Tuning a minibinder against a Burkholderiales DUF3253 domain-containing protein

Target sequence: MRADDRREIEAIATAILGHLQTYPLAADSAAGVAQWWLGPPHDGASLHQVEQALEVLVARGVLRRLRLSDGGILYSQVLPTQQ

Starting 94-residue binder: SEEERRRRFLKAAHILFSALRAALIETGEYDPDVGEIREDEDPEAVFEKLEKALRKLGSEEFADRIEEIRKIEDEEELLEEIVEFVEDVLDALR

Backbone model:
């Protein structure tokens, strides 16, 4: 991934985190995130860019994948679980 | 505008529904037949989906509030009540 592409993916990831600061329990598919979680200037992000940003956040342990019985995937925030 | 109010309503409803869906998945209660909230969804269908999800979670008091909210005829008041309701439910889910 080129540096300019990485910067855009990081910017989208930051916007996703902003949505989760307001709505910590939000969960959605990549398409849902693209449609409902992002405002300007990221409301034009492609589904592929949003998927990349979500996977970055999964790799960092911020998000996890929730697997639906029909095979679909939702992304949600990994919330602190107290001992 | 009327279209802008509709979008704000659908966004608020979707935010709540996504949180309810995640909660149902965590409890093992989620059924994909609960469905999705579509971009062009009729408000009455949206309220039914939210109410169904809330009752499935055992949140009967919140589900009953949906019945009162859907009776509101003034569209701006309805939108304000939905936004406040979403915040109340999300706070309770924490």
């Amino acid at each position: 991934m080129r540096a300019d592409d990485r910067r855009e993916i990081e910017a989208i990831a930051t916007a996703i985190l902003g949505h989760l600061q307001t709505y910590p329990l939000a969960a959605d598919s990549a398409a849902g995130v693209a449609q409902w979680w992002l405002g300007p200037p990221h409301d034009g992000a492609s589904l592929h860019q949003v998927e990349q940003a979500l996977e970055v956040l999964v790799a960092r342990g911020v998000l996890r994948r929730l697997r639906l019985s029909d095979g679909g995937i939702l992304y949600s925030q990994v919330l602190p679980t107290q001992q | 505008s009327e279209e802008e109010r509709r979008r704000r309503f659908l966004k608020a409803a979707h935010i709540l529904f996504s949180a309810l869906r995640a909660a149902l998945i965590e409890t093992g209660e989620y059924d994909p037949d609960v469905g999705e909230i579509r971009e062009d969804e009729d408000p009455e269908a949206v309220f039914e989906k939210l109410e169904k999800a809330l009752r499935k979670l055992g949140s009967e008091e919140f589900a009953d509030r949906i019945e009162e909210i859907r009776k509101i005829e003034d569209e701006e008041e309805l939108l304000e009540e939905i936004v406040e309701f979403v915040e109340d439910v999300l706070d309770a889910l924490r």

The binder's first helix and the following loop lay across target helix residues Q35 and W36, the loop from Y23 to D28, and strand residues R64, L66, L68 and L74. Below, target residues are marked as such, and all others are the binder's. Every structure and binding outcome here was computed, not measured.

The first variant changed I to L at position 15 and I to F at 25. I15 had rested on target Y23, and I25 on target L66 and L68. The pair seemed to leave predicted affinity lower than the starting design's. No reliable pose emerged, although both substitutions preserved hydrophobicity.

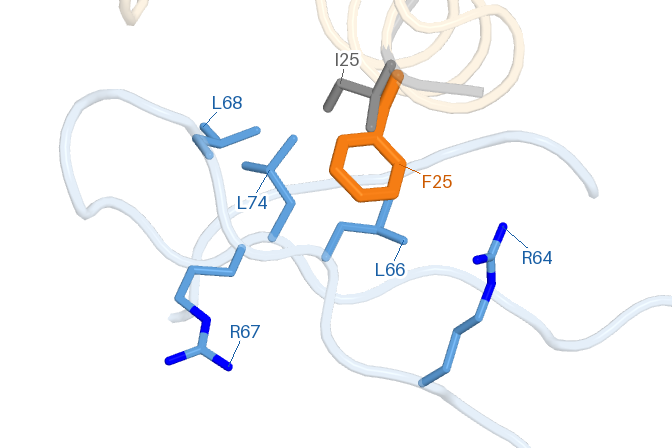
I to F at 25 near target L66, L68 and L74, with the old side chain gray, the new orange and the target blue. Only one of the repeated predictions is pictured each time, with dashes for its possible hydrogen bonds; the text goes by what most predictions agree on, which may be fewer bonds.

Next came S to W at 18 and A to W at 19. S18 had hydrogen-bonded to the backbone of target A27, and A19 had contacted target L25. The prediction was strongly affinity-reducing. The binder could not be placed confidently, perhaps because two bulky rings crowded the target loop.

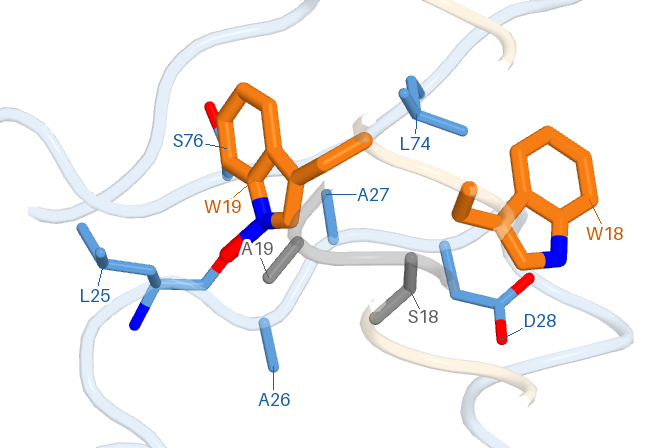
S to W at 18 and A to W at 19 beside target L25 to D28.

Another variant made A to G at 22 and R to K at 38. A22 had grazed target L25, A27 and L66, while R38 had no lasting partner. Predicted binding went up, making this the running best. G22 only brushed target L25 and A27, and K38 stayed free. However, H14 gained a hydrogen bond to target W36, while S18 added packing on target A26 and a backbone-to-backbone bond with target A27. The helix may have settled differently, through either substitution.

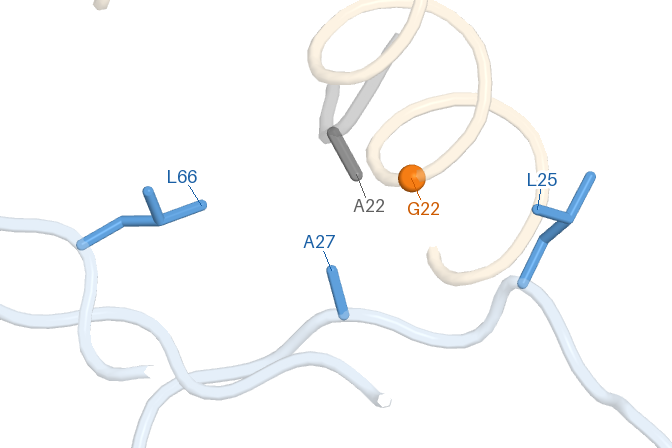
A to G at 22 near target L25, A27 and L66.

On that background came K to V at 11 and A to K at 19. K11 had leaned on target W36, and A19 had skimmed target L25 and A26. The pair greatly weakened predicted affinity. With no dependable pose, lost reach at 11 and crowding at 19 were both plausible causes.

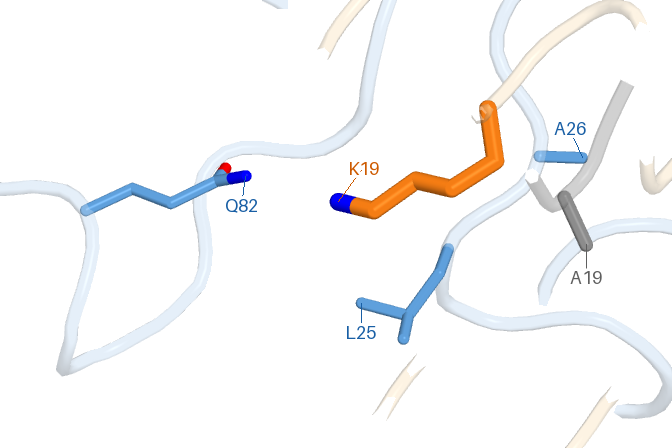
A to K at 19 near target L25 and A26.

H to N at 14 was paired with E to P at 39. H14 had packed against and hydrogen-bonded to target W36, as E39 had with target Q35. I'd call this a large predicted winner, and it became the running best. N14 kept both interactions, P39 kept only the packing, and K11 gained a hydrogen bond to the backbone of target W36. The smaller amide may have fitted better, or proline may have stiffened the loop.

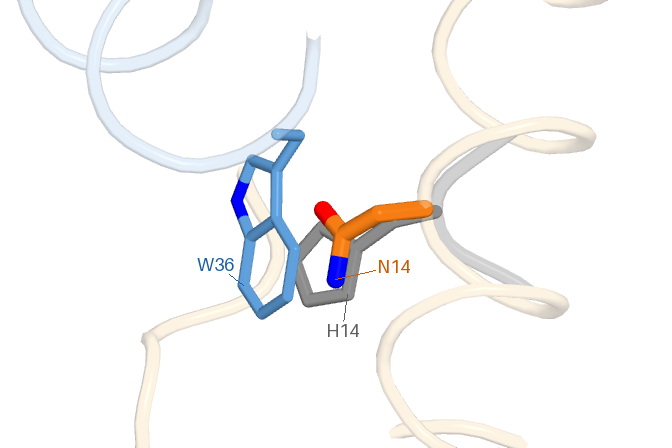
H to N at 14 beside target W36.

The next substitutions were N to F at 14 and R to L at 21. N14 had engaged target W36. R21 had formed a salt bridge with target D28, bonded to the backbone of target A27 and lain against target L74. Predicted affinity appeared far lower. No convincing pose remained, probably because neither new side chain could form those polar bonds.

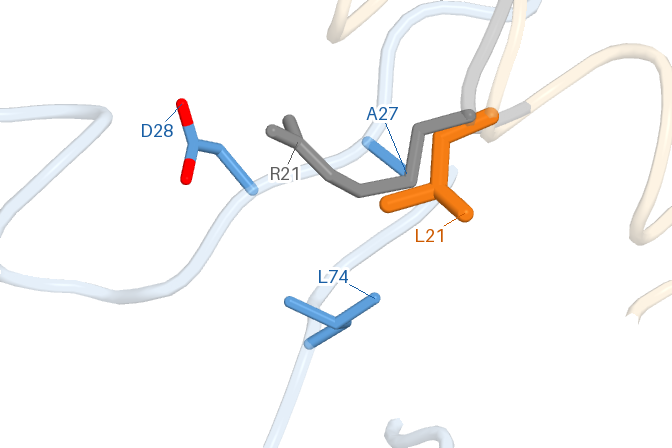
R to L at 21 near target A27, D28 and L74.

S to T at 18 came with Y to K at 30. S18 had packed on target A26 and hydrogen-bonded to target A27 and D28, while Y30 had covered target L68 and L74. The computed verdict was affinity-reducing. T18 kept the backbone pairing but lost serine's side-chain bonds, and K30 found no stable partner. D33 also came near the like-charged target D70. Threonine's extra methyl may have misaligned the hydroxyl, and lysine probably suited the leucines poorly.

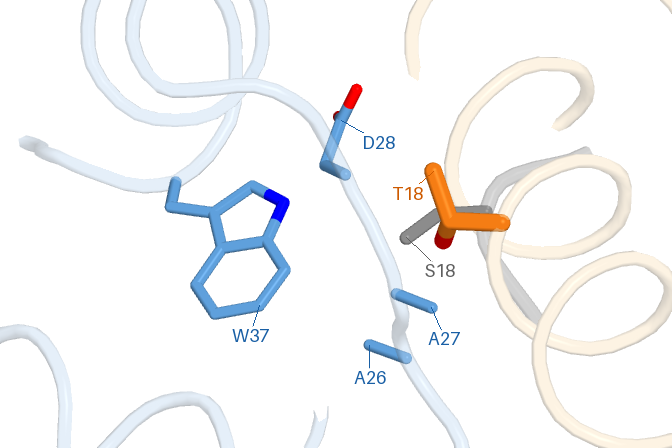
S to T at 18 beside target A26, A27 and D28.

Then came I to M at 15 and G to Y at 22. I15 had contacted target Y23, and G22 had brushed target L25 and A27. Predicted binding stayed about level, and the running best was retained. M15 reached target H19, Y23 and W36, and Y22 lay on target L25 and A26, but S18 lost its packing on target A26. Gains and losses may have cancelled.

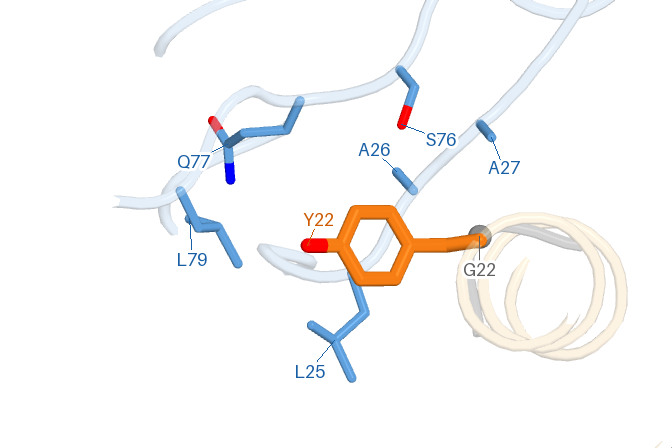
G to Y at 22 near target L25, A26 and A27.

A to R at 19 accompanied I to K at 37. A19 had lightly touched target L25 and A26, and I37 target W36. This sharply weakened modelled affinity. The pose was uncertain, but a long, charged side chain at 19 may have fitted poorly against the loop.

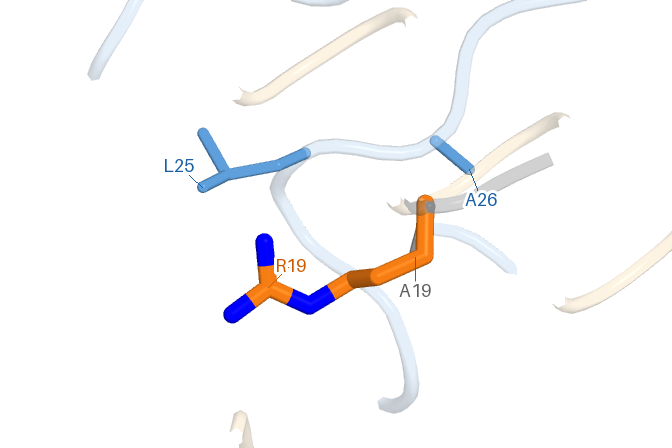
A to R at 19 beside target L25 and A26.

Another variant changed I to K at 15 and I to A at 25, which had contacted target Y23 and L66, respectively. I'd call it a heavy predicted loser. Both contacts survived, and K15 even hydrogen-bonded to target Y23. However, Y30 left target L74, L90 left target Y23, and K11 lost its bond to target W36. Reduced hydrophobic coverage plausibly outweighed the new polar contact.

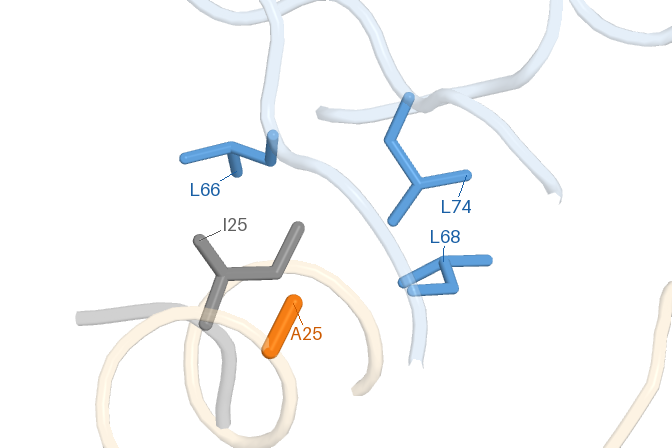
I to A at 25 near target L66, L68 and L74, with the old binder overlaid on the new pose.

A to L at 19 was tried with P to M at 32. A19 had grazed target L25 and A26, and P32 had rested on target D70. Computed affinity came out much lower. L19 packed on target Y23, L25 and A26, but M32 hardly reached target D70. S18 lost its side-chain bonds to target A27 and D28, and K11 its bond to target W36. Bulk at 19 may have displaced its neighbour, or losing proline may have loosened the binder's loop.

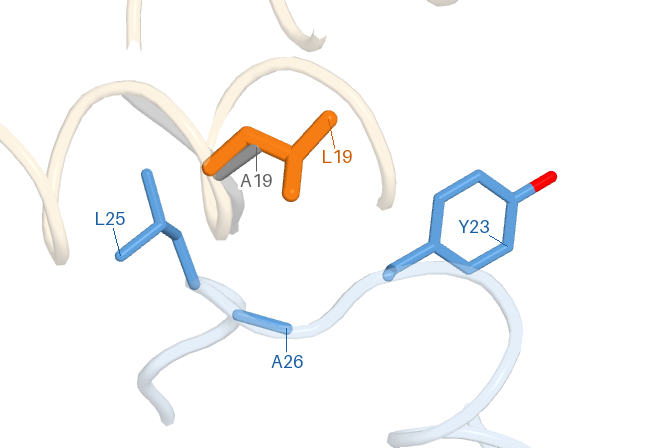
A to L at 19 near target Y23, L25 and A26.

Next were R to V at 21 and E to A at 26, whose old residues had formed salt bridges with target D28 and R64, respectively. The prediction was affinity-reducing. V21 only skimmed target A27 and L74, A26 in the binder had no steady partner, and S18 lost its side-chain bonds. The charge pairs had probably helped hold the helix in place.

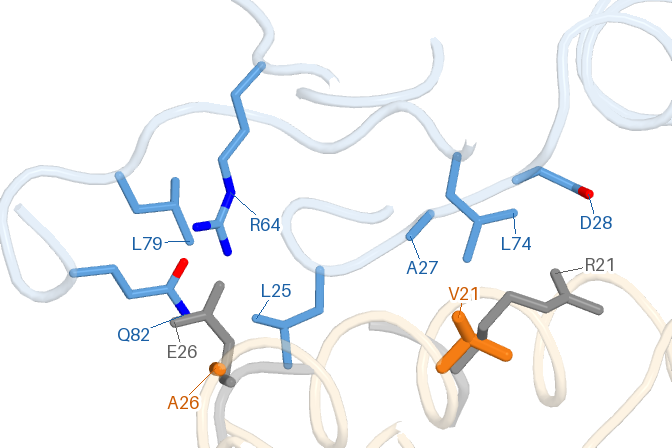
R to V at 21 and E to A at 26 near target D28, R64 and L74.

I to L at 25 came with R to Q at 94. I25 had contacted target L66, and R94 had hydrogen-bonded to the backbone of target T22. Predicted binding rose, giving a new running best. The binder's L25 now spanned target L66 and L74, while Q94 only brushed target P24 and L25. Leucine's different branching may have fitted the strands better, though it was not tested alone.

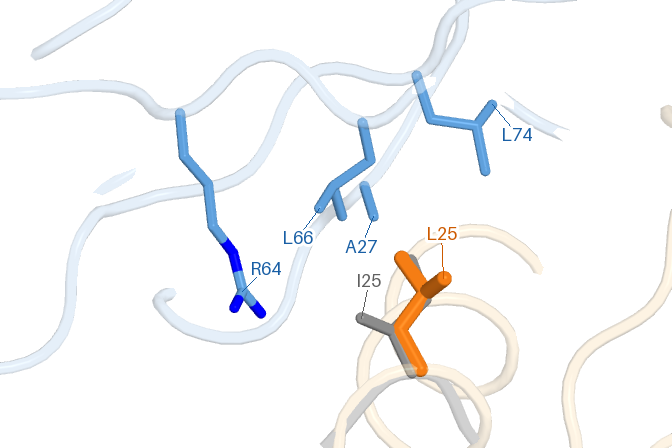
I to L at 25 near target L66 and L74.

From there, A to Q at 19 was paired with F to Y at 62. A19 had skimmed target L25 and A26, while F62 had no persistent target contact. The pair weakened predicted affinity. Q19 packed on target Y23 and L25 and bonded to the backbone of target L25 and A26. Y62 made no steady contact, and K11 lost its packing on target W36, suggesting a shift along the interface.

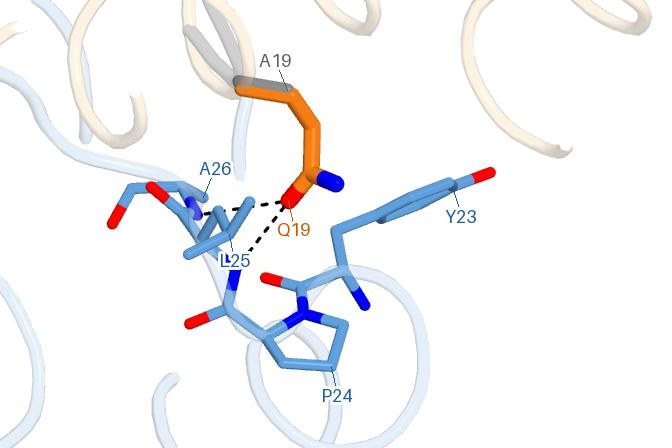
A to Q at 19 beside target Y23 to A26.

A to Q at 19 was also combined with E to Q at 26. A19 had grazed the target loop, and E26 had paired with target R64. I'd call this a predicted loser. Q19 made the same new contacts, while Q26 merely brushed target L25 and L79. Losing the salt bridge probably contributed.

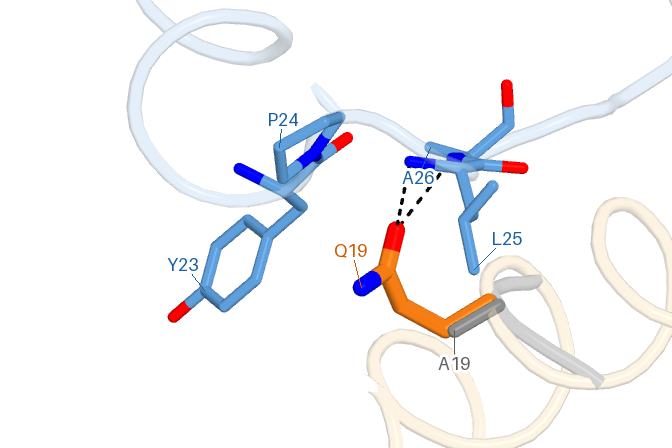
A to Q at 19 near target Y23, P24, L25 and A26.

A further variant joined A to Q at 19, again replacing a light loop contact, with E to D at 44, which had no stable target partner. Predicted affinity seemed lower. Q19 made its backbone bonds and D44 stayed free, but the binder's L25 left target L74. Three losses with different partners pointed to Q19 itself, although its added contacts did not explain the cost.

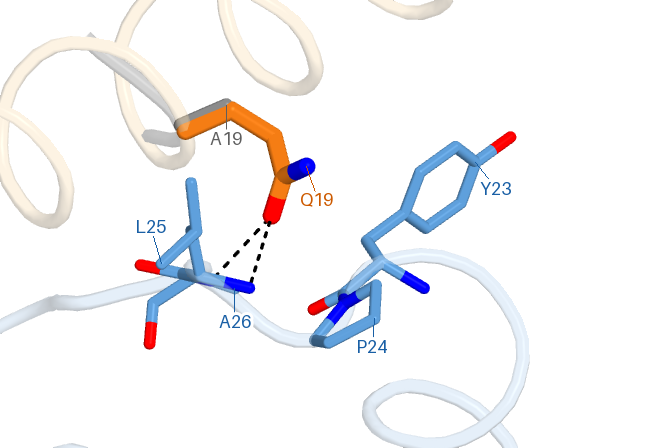
A to Q at 19 alongside the target loop from Y23 to A26.

The overall best carried H to N at 14, A to G at 22, I to L at 25, R to K at 38, E to P at 39 and R to Q at 94. It was predicted to bind far better than the start, with a confidently modelled interface.

Final sequence: SEEERRRRFLKAANILFSALRGALLETGEYDPDVGEIKPDEDPEAVFEKLEKALRKLGSEEFADRIEEIRKIEDEEELLEEIVEFVEDVLDALQ

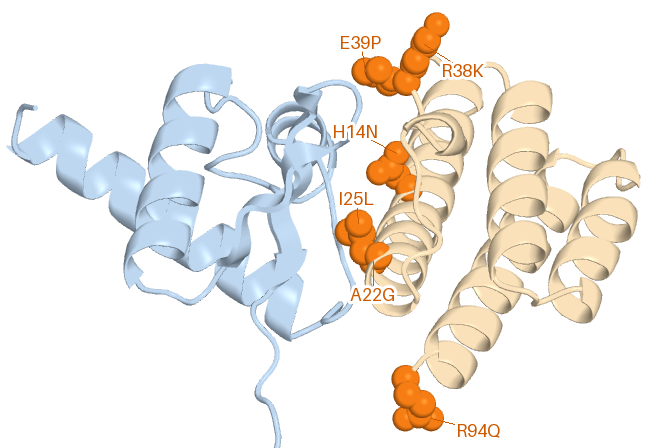
The final complex, with the target pale blue, the binder pale orange and substituted side chains as orange spheres.

For this target, the predictions favored hydrophobic coverage around a polar centre. L10, K11 and a compact, hydrogen-bonding N14 met target W36, with P39 on target Q35. Nonpolar I15 and L90 covered target Y23, while L25 and aromatic Y30 covered target L66, L68 and L74. Between these patches, a small hydroxyl at 18 and arginine at 21 engaged target A27 and D28, and an acid at 26 paired with target R64.

The predictions argued against stripping out those polar partners, putting lysine on the hydrophobic patches, or enlarging A19, where every replacement lost even when it added contacts. Because all substitutions came in pairs, these preferences remain inferences.